Substitutions in a minibinder against a Nitrospira bleomycin resistance family protein

The surface covered by this binder was a stretch of β-sheet and its adjoining loops on a bleomycin resistance family protein from Nitrospira. It offered two tyrosines and a cysteine on the strands, a phenylalanine on one loop and a pair of aspartates on another. The 77-residue minibinder met it with helices 1 and 3.

Target sequence: MAEELVPIFYVRNGIKAIRWYARLGFIIEGEYRFAPGVPQYVCLRRGQLALHLSEDTGDVRPNTLVYFYVDDIDRIAAEFNVTVKDLPWVHEVELTDPDGNRLRVGKRKALRSHE

Starting binder sequence: GEAERRRARFREANRQLREFAKEMKKHRKKNGPAGFEAFFEEIEKQMEEFLRGDDSGSTRAFMAFQLRRLWRRFRRQ

Folding the sequences together gives this model.
């Protein structure tokens, strides 16, 4: 089995967070609430990227930062009304979710020396 | 496709977790805290038997996270 990394973000409200992350192209693989009134846990996926969200402060902390690469940077920039930063190696945006988690999202530039 | 298979597998995992939760509630109600650590070791073995070699890291992380939450919840009581 290949090794995998699954980030788990603290969110105050799983339902609101699901809607926010859908704008970034994440779809729900599942959600879990052990009983009414207990913190929700949500499993999201965008292609090969897995992202989990938890309302449970006992095991997760706010203000996490992740970086990931996408192909659709322009759609994302338009959706969130942000400017794409043009760095020598990458087109990049930074997003902050409603709970303070930060996502740096990049689209890798083709290497010029390969032409 | 793969997305549908992943969702279906998550539903299976969710059902298994609910069964674990029922068994933990039953054990706690019957025995209190006595013997809970040995009982929980048996639940962990059942989780490992349930998990397949081709399960995604997402499925595995989900189950591990929830089982840890159940441990904390029922150990405390």
């Amino acid at each position: 089995m290949a090794e995998e990394l699954v980030p788990i973000f603290y969110v105050r409200n799983g339902i609101k967070a699901i809607r926010w992350y859908a704008r970034l192209g994440f779809i729900i693989e599942g959600e879990y609430r052990f009983a009414p009134g207990v913190p929700q846990y949500v499993c999201l996926r965008r292609g090969q990227l897995a992202l989990h969200l938890s309302e449970d402060t006992g095991d997760v902390r706010p203000n996490t930062l992740v970086y990931f690469y996408v192909d659709d940077i322009d759609r994302i920039a338009a959706e969130f009304n942000v400017t794409v930063k043009d760095l020598p190696w990458v087109h990049e945006v930074e997003l902050t979710d409603p709970d303070g988690n930060r996502l740096r999202v990049g689209k890798r530039k083709a290497l010029r020396s390969h032409e | 496709g793969e997305a549908e298979r992943r969702r279906a597998r998550f539903r299976e995992a969710n059902r298994q977790l609910r069964e674990f939760a029922k068994e933990m509630k039953k054990h706690r109600k019957k025995n209190g805290p006595a013997g809970f650590e040995a009982f929980f070791e048996e639940i962990e073995k059942q989780m490992e038997e349930f998990l397949r070699g081709d399960d995604s890291g997402s499925t595995r992380a989900f189950m591990a996270f929830q089982l840890r939450r159940l441990w904390r919840r029922f150990r405390r009581q």

All structures and binding outcomes described here were computational estimates, and none was measured.

At the start, helix 1 ran along target E29 to F34, while helix 3 lay across target V6, Y32 and Y41 and reached D56 and D59. Each candidate made substitutions in the best binder so far, the incumbent, and these were carried forward only if the candidate outperformed it.

Q66→N, in helix 3, was predicted to strengthen binding and became the incumbent. Both amides rested against target Y32 and Y41, so the shorter one may simply have fitted better beside the rings. Elsewhere, binder F62 gained contact with target E31, and binder A21 lost target F34.

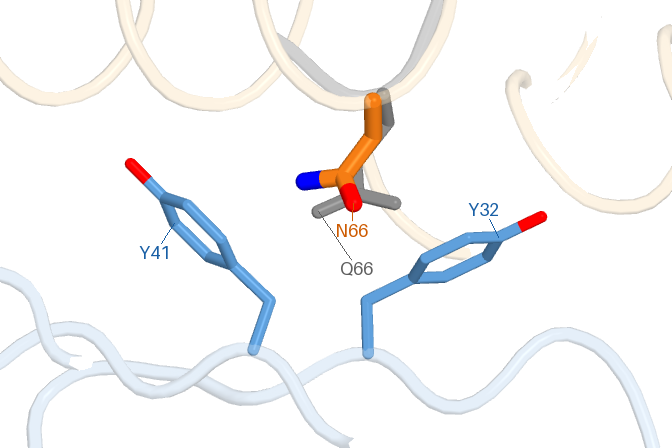
Q66→N beside target Y32 and Y41, with the old side chain in gray, the new one in orange and target residues in blue. Only one of the repeated predictions is pictured each time, with dashes for its possible hydrogen bonds; the discussion ignores those that don't recur across predictions.

N14→G + A61→V gave a poorer predicted binder. In helix 1, glycine gave up the asparagine's hydrogen bond to the backbone of target E31, while in helix 3 valine kept target V6 and added H52. The lost bond and glycine's low helix propensity were plausible causes, although the pair did not isolate them.

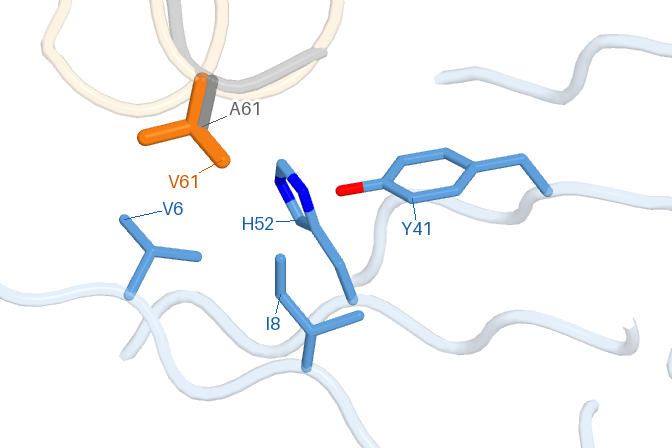
A61→V among target V6, I8, Y41 and H52.

F65→V + R73→H, both in helix 3, outperformed the incumbent in silico, and both were kept. The phenylalanine had touched target I8, Y41, S54, D59 and V60, whereas valine met only Y41. Histidine stayed against target F34 as arginine had, and binder R18 picked up target Y32. Removing a bulky ring from beside an acidic loop may have helped, but either substitution could have supplied the gain.

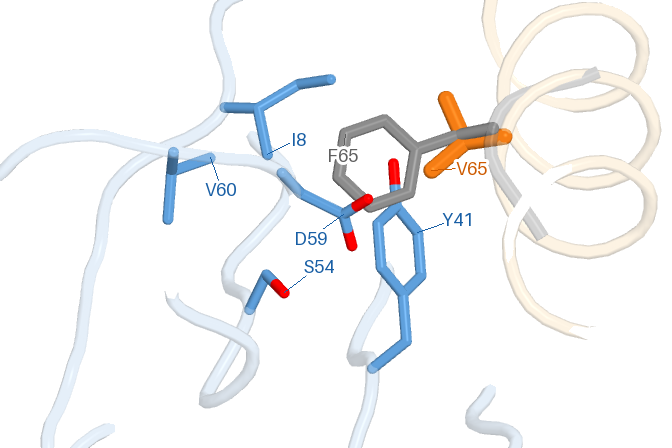
F65→V with target I8, Y41, S54, D59 and V60.

N66→Q was predicted to weaken binding greatly. The restored glutamine touched the same target tyrosines, Y32 and Y41, and binder N14 even gained contact with Y32, so the contacts did not explain the drop. Still, asparagine had now been favored in two backgrounds, over a side chain just one methylene longer.

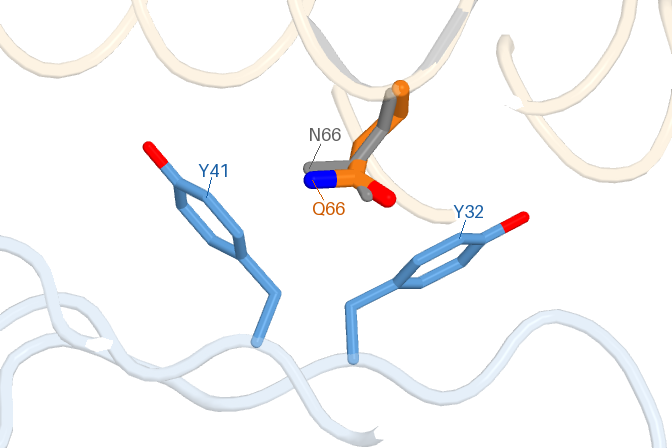
N66→Q beside target Y32 and Y41.

R7→F + R18→Q, in helix 1, left predicted binding about unchanged. Phenylalanine settled against target E29, which the arginine had only grazed, while glutamine at 18 largely withdrew from target Y32. Either the effects cancelled or neither mattered much.

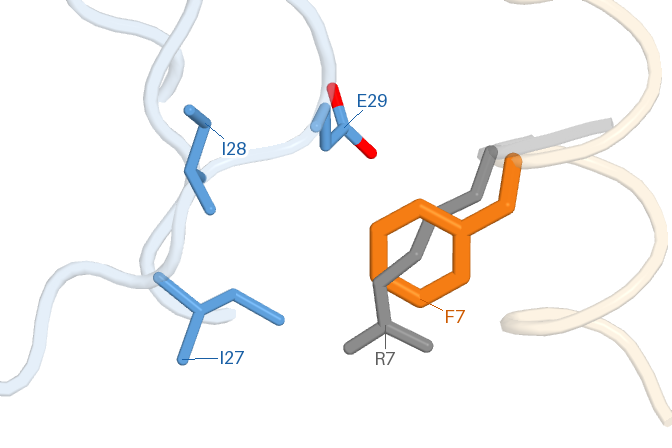
R7→F near target I27, I28 and E29.

L70→M, in helix 3, performed on a par with the incumbent in silico. The flexible methionine kept target F34 and also reached Y32. Meanwhile, binder F10 lost target G30 and binder R72 lost its salt bridge to target D56, which may have offset the added contact.

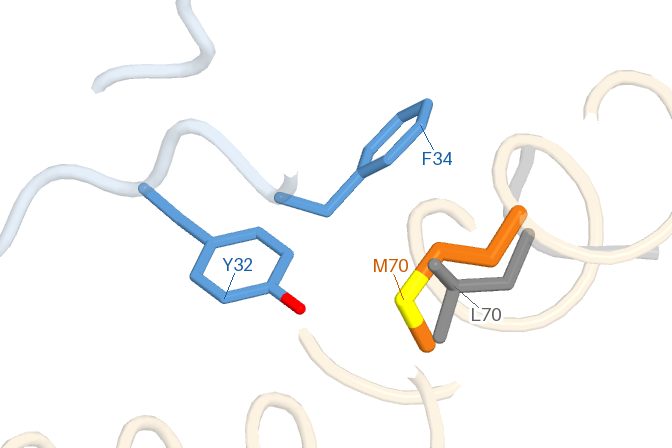
L70→M with target Y32 and F34.

V65→F + H73→Y underperformed in silico. Phenylalanine recovered target I8, D59 and V60, and tyrosine remained against target F34. Binder N14 and S58 also gained contacts, but binder R18 left target Y32, and the salt bridge from binder R72 to target D56 disappeared. The larger rings may have disturbed their neighbors.

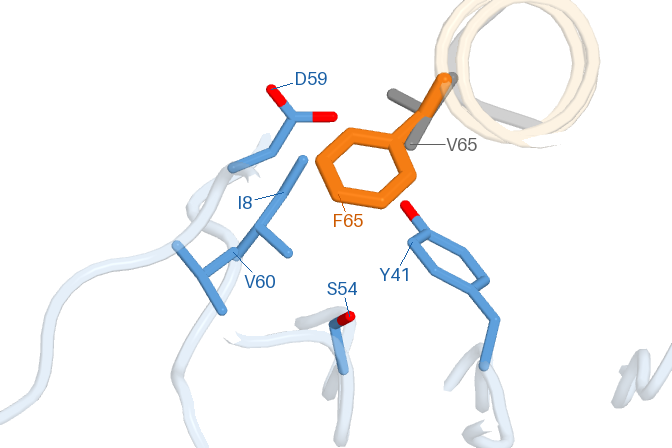
V65→F with target I8, Y41, S54, D59 and V60.

D55→L + L70→Y made a far poorer predicted binder. Position 55, in a binder loop, went from brushing target M1 to having no lasting partner. Tyrosine at 70 kept target F34 and hydrogen-bonded to Y32, but binder H73 lost its hold on F34. Crowding there, or an exposed leucine replacing a polar loop residue, could have been responsible.

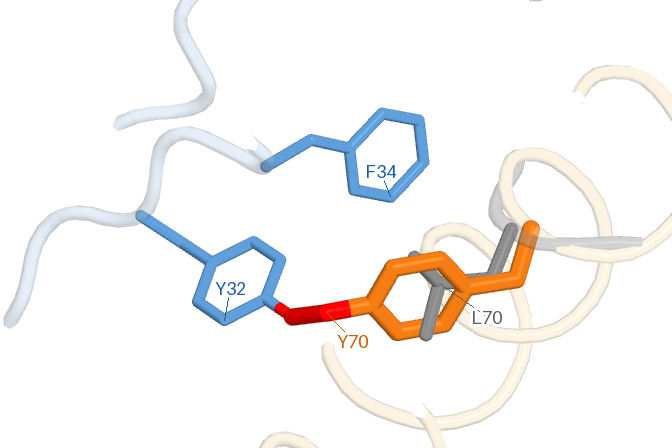
L70→Y with target Y32 and F34.

G57→S, near the beginning of helix 3, was predicted to weaken binding. Serine retained the backbone hydrogen bond to target E4 and added contact with that residue. No lost interaction explained the result, though such a close backbone approach may have suited a residue without a side chain.

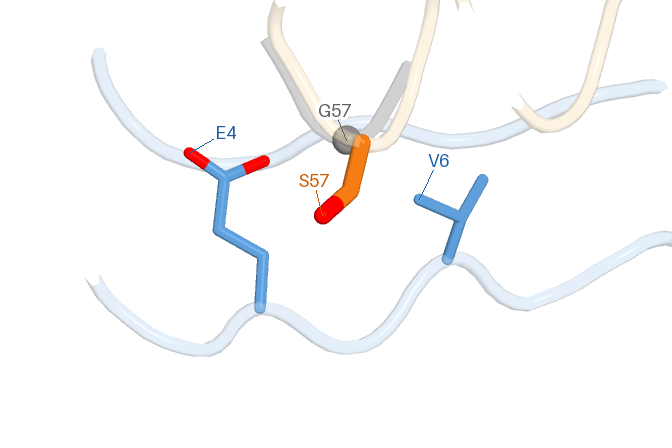
G57→S near target E4 and V6.

A61→V alone made no appreciable difference to predicted binding. Valine again touched target H52 as well as V6, so there seemed to be room for a small branched side chain but no reward for it. This pointed toward N14→G as the liability in the earlier pair, albeit on a different incumbent.

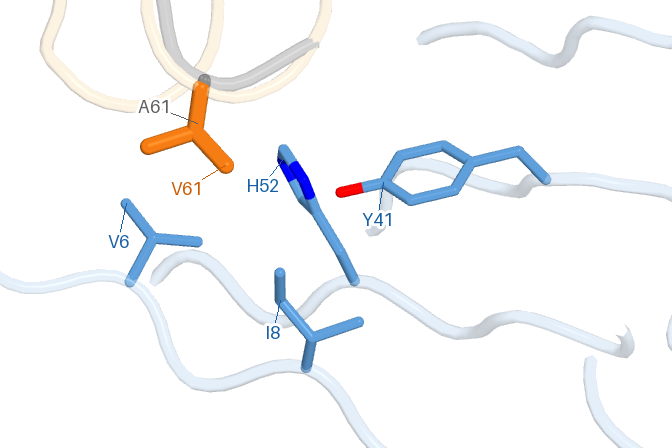
A61→V among target V6, I8, Y41 and H52.

A61→Y + F62→W underperformed by a wide margin in silico. The original helix 3 residues had sat against the target, alanine on V6 and phenylalanine on Y32, Y41 and C43. The candidate could not be placed reliably, so its contacts were unknown. Enlarging two adjacent interface residues may have kept the helix from seating.

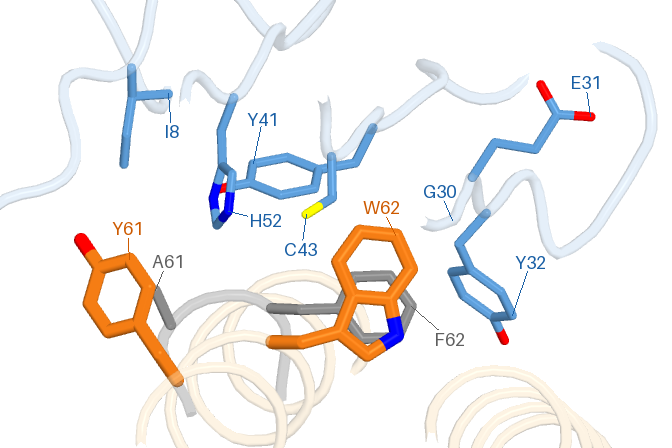
A61→Y + F62→W with target I8, Y32, Y41, C43, H52 and nearby residues.

A8→K + A21→Y, in helix 1, produced a better predicted binder and the new incumbent. Position 8 had no persistent target contact before or after. Alanine at 21 had only skimmed target Y32, whereas tyrosine lay against F34 and A35, and binder R72 also gained target G58. Aromatic contact with the loop was the likelier explanation, though a contribution from lysine was not excluded.

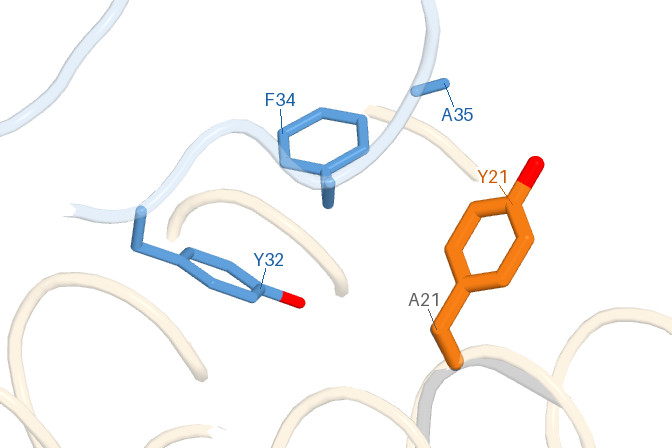
A21→Y near target Y32, F34 and A35.

With S56→N + A61→V, binding was predicted to weaken. In the binder loop, serine had made glancing contact with target E4, and asparagine did little more with E4 and R45. Valine added target H52 as before. Because valine alone had been neutral earlier, suspicion fell on the loop substitution, although the contacts showed no clear cause.

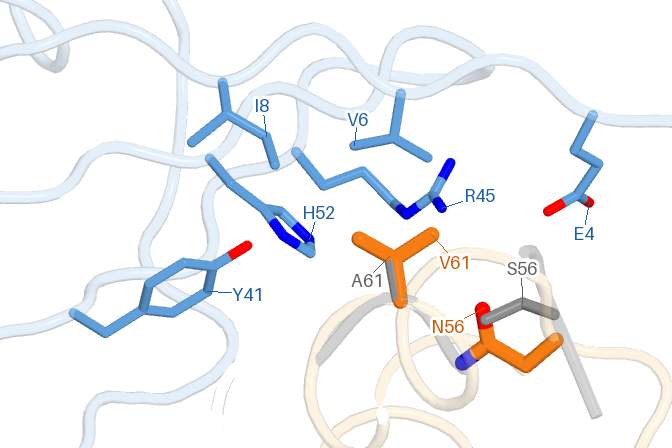
S56→N + A61→V with target E4, V6, I8, Y41, R45 and H52.

R18→N + F62→W was a poorer predicted binder than the incumbent. Asparagine exchanged the arginine's packing against target Y32 for a hydrogen bond. Tryptophan kept the phenylalanine's partners and spread onto target G30, E31 and V42. Both candidates carrying this tryptophan had underperformed, suggesting that it was too large, though it was never tested alone.

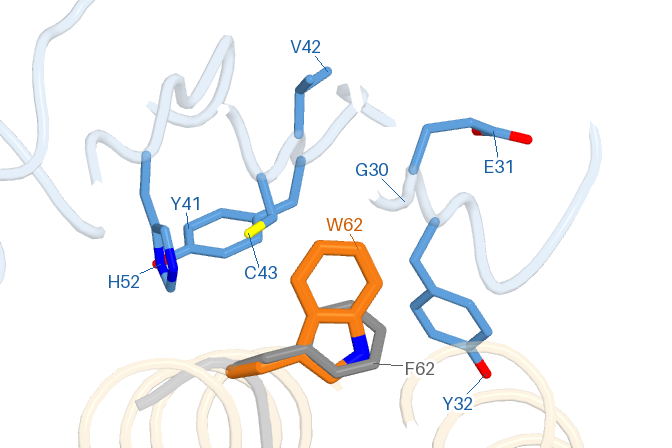
F62→W among target G30, E31, Y32, Y41, V42, C43 and H52.

R18→D + L70→M roughly matched the incumbent in silico. Aspartate hydrogen-bonded to target Y32 where arginine had leaned on it, and methionine again spanned target Y32 and F34. The tolerated charge reversal suggested that binder position 18 did not need to be positive.

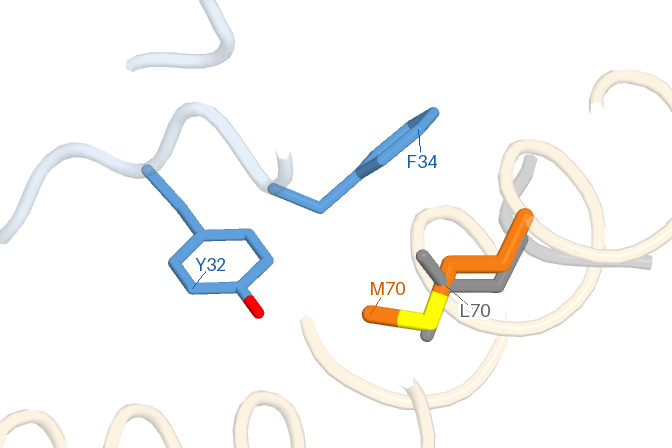
L70→M beside target Y32 and F34.

F62→Y + R69→F, in helix 3, was predicted to weaken binding. Tyrosine added a hydrogen bond to the backbone of target E31. Phenylalanine at 69 touched target F34, P39 and D56, but could not replace the arginine's salt bridges to D56 and D59 or its hydrogen bond to the P39 backbone. Binder R72 also lost its bridge to target D59, so poorer charge pairing was a likely cause.

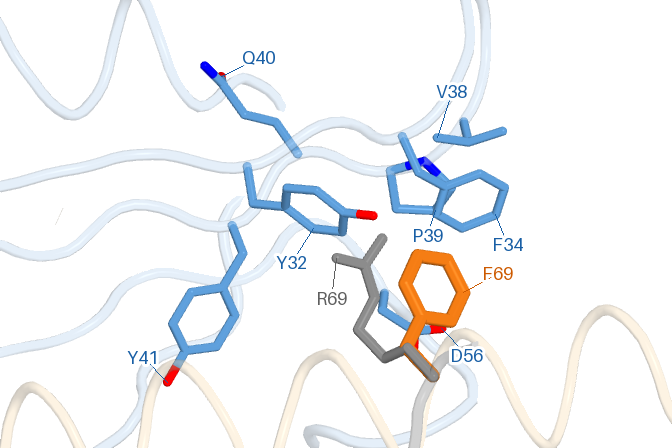
R69→F with target F34, P39, D56 and nearby residues.

R60→F + H73→Y, also in helix 3, underperformed severely in silico. Arginine at 60 had rested on target M1, while phenylalanine found no stable partner. Tyrosine kept target F34, and binder R18 lost target Y32, as in the other candidate with Y73. An exposed hydrophobic ring at 60 and extra bulk at 73 were both possible costs.

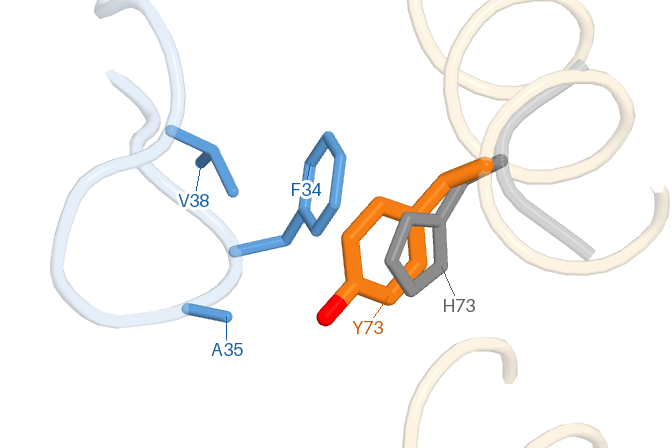
H73→Y near target F34, A35 and V38.

Y21→W + R69→W yielded a poorer predicted binder. Tryptophan at 21 kept target F34 and A35 and added P36, while binder N14, L17 and R18 lost interactions with target E31 and Y32. Tryptophan at 69 lay along target G37, V38 and P39 without the arginine's salt bridges. Once again, nonpolar contact seemed an inadequate substitute for charge pairing.

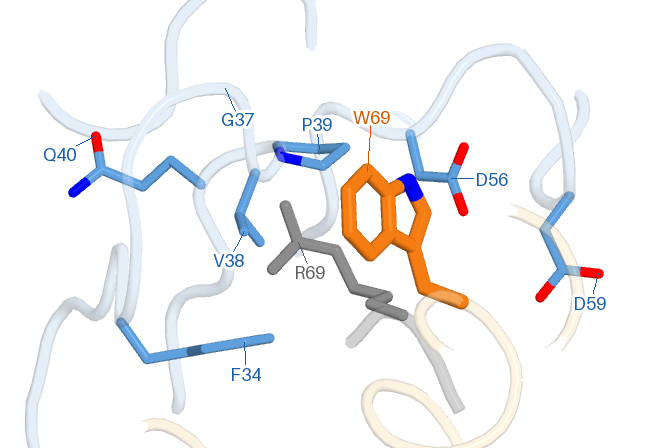
R69→W with target F34, G37, V38, P39, Q40, D56 and D59.

A3→I + M47→A had little effect on predicted binding. Isoleucine in helix 1 reached target I27, which alanine had not, and position 47 in helix 2 stayed out of the interface. The new contact was perhaps too peripheral to matter.

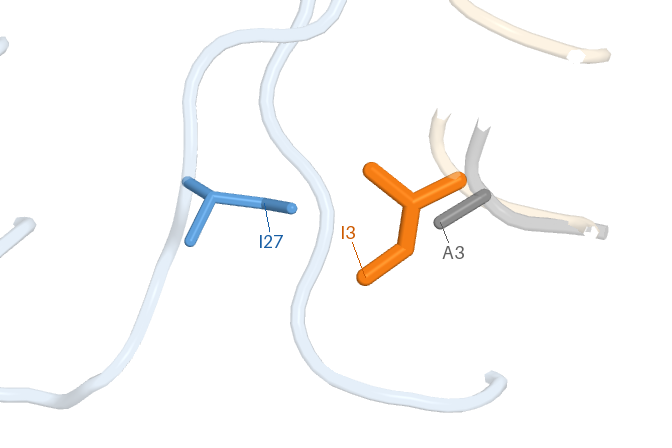
A3→I beside target I27.

The best design overall carried A8→K + A21→Y + F65→V + Q66→N + R73→H. It was a far better predicted binder than the starting design, and its interface was modelled with confidence.

Final binder sequence: GEAERRRKRFREANRQLREFYKEMKKHRKKNGPAGFEAFFEEIEKQMEEFLRGDDSGSTRAFMAVNLRRLWRHFRRQ

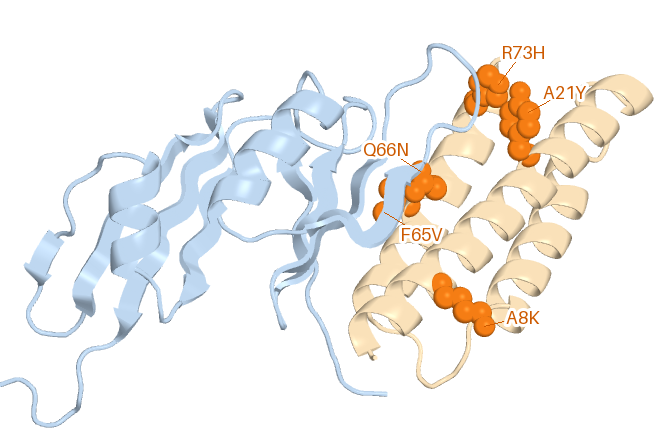
The final complex, with the target in pale blue, the binder in pale orange and side chains that differ from the start as orange spheres.

The predictions favored a binder that fitted closely around target Y32, Y41 and C43, with phenylalanine at binder position 62 and, most clearly, the short amide of asparagine at 66. Valine at 65 and histidine at 73 were favored as a pair. Target F34 was best covered by binder Y21, H73 and leucine or methionine at 70, while target D56 and D59 were matched by binder arginines at 69 and 72. Along helix 1, the favored design kept F10 against the sheet and the hydrogen bond from N14 to the target backbone, whereas positions 3, 7 and 18 appeared more tolerant.

The predictions also favored keeping glycine at binder position 57 and a small residue at 61. They went against glutamine at 66 and, on the less certain evidence of paired substitutions, against tryptophan at 62 and large aromatics at 60, 61, 65, 69, 70 and 73. Extra bulk appeared useful where it reached the target's F34 loop from helix 1, but brought no predicted benefit where helix 3 already sat against the target.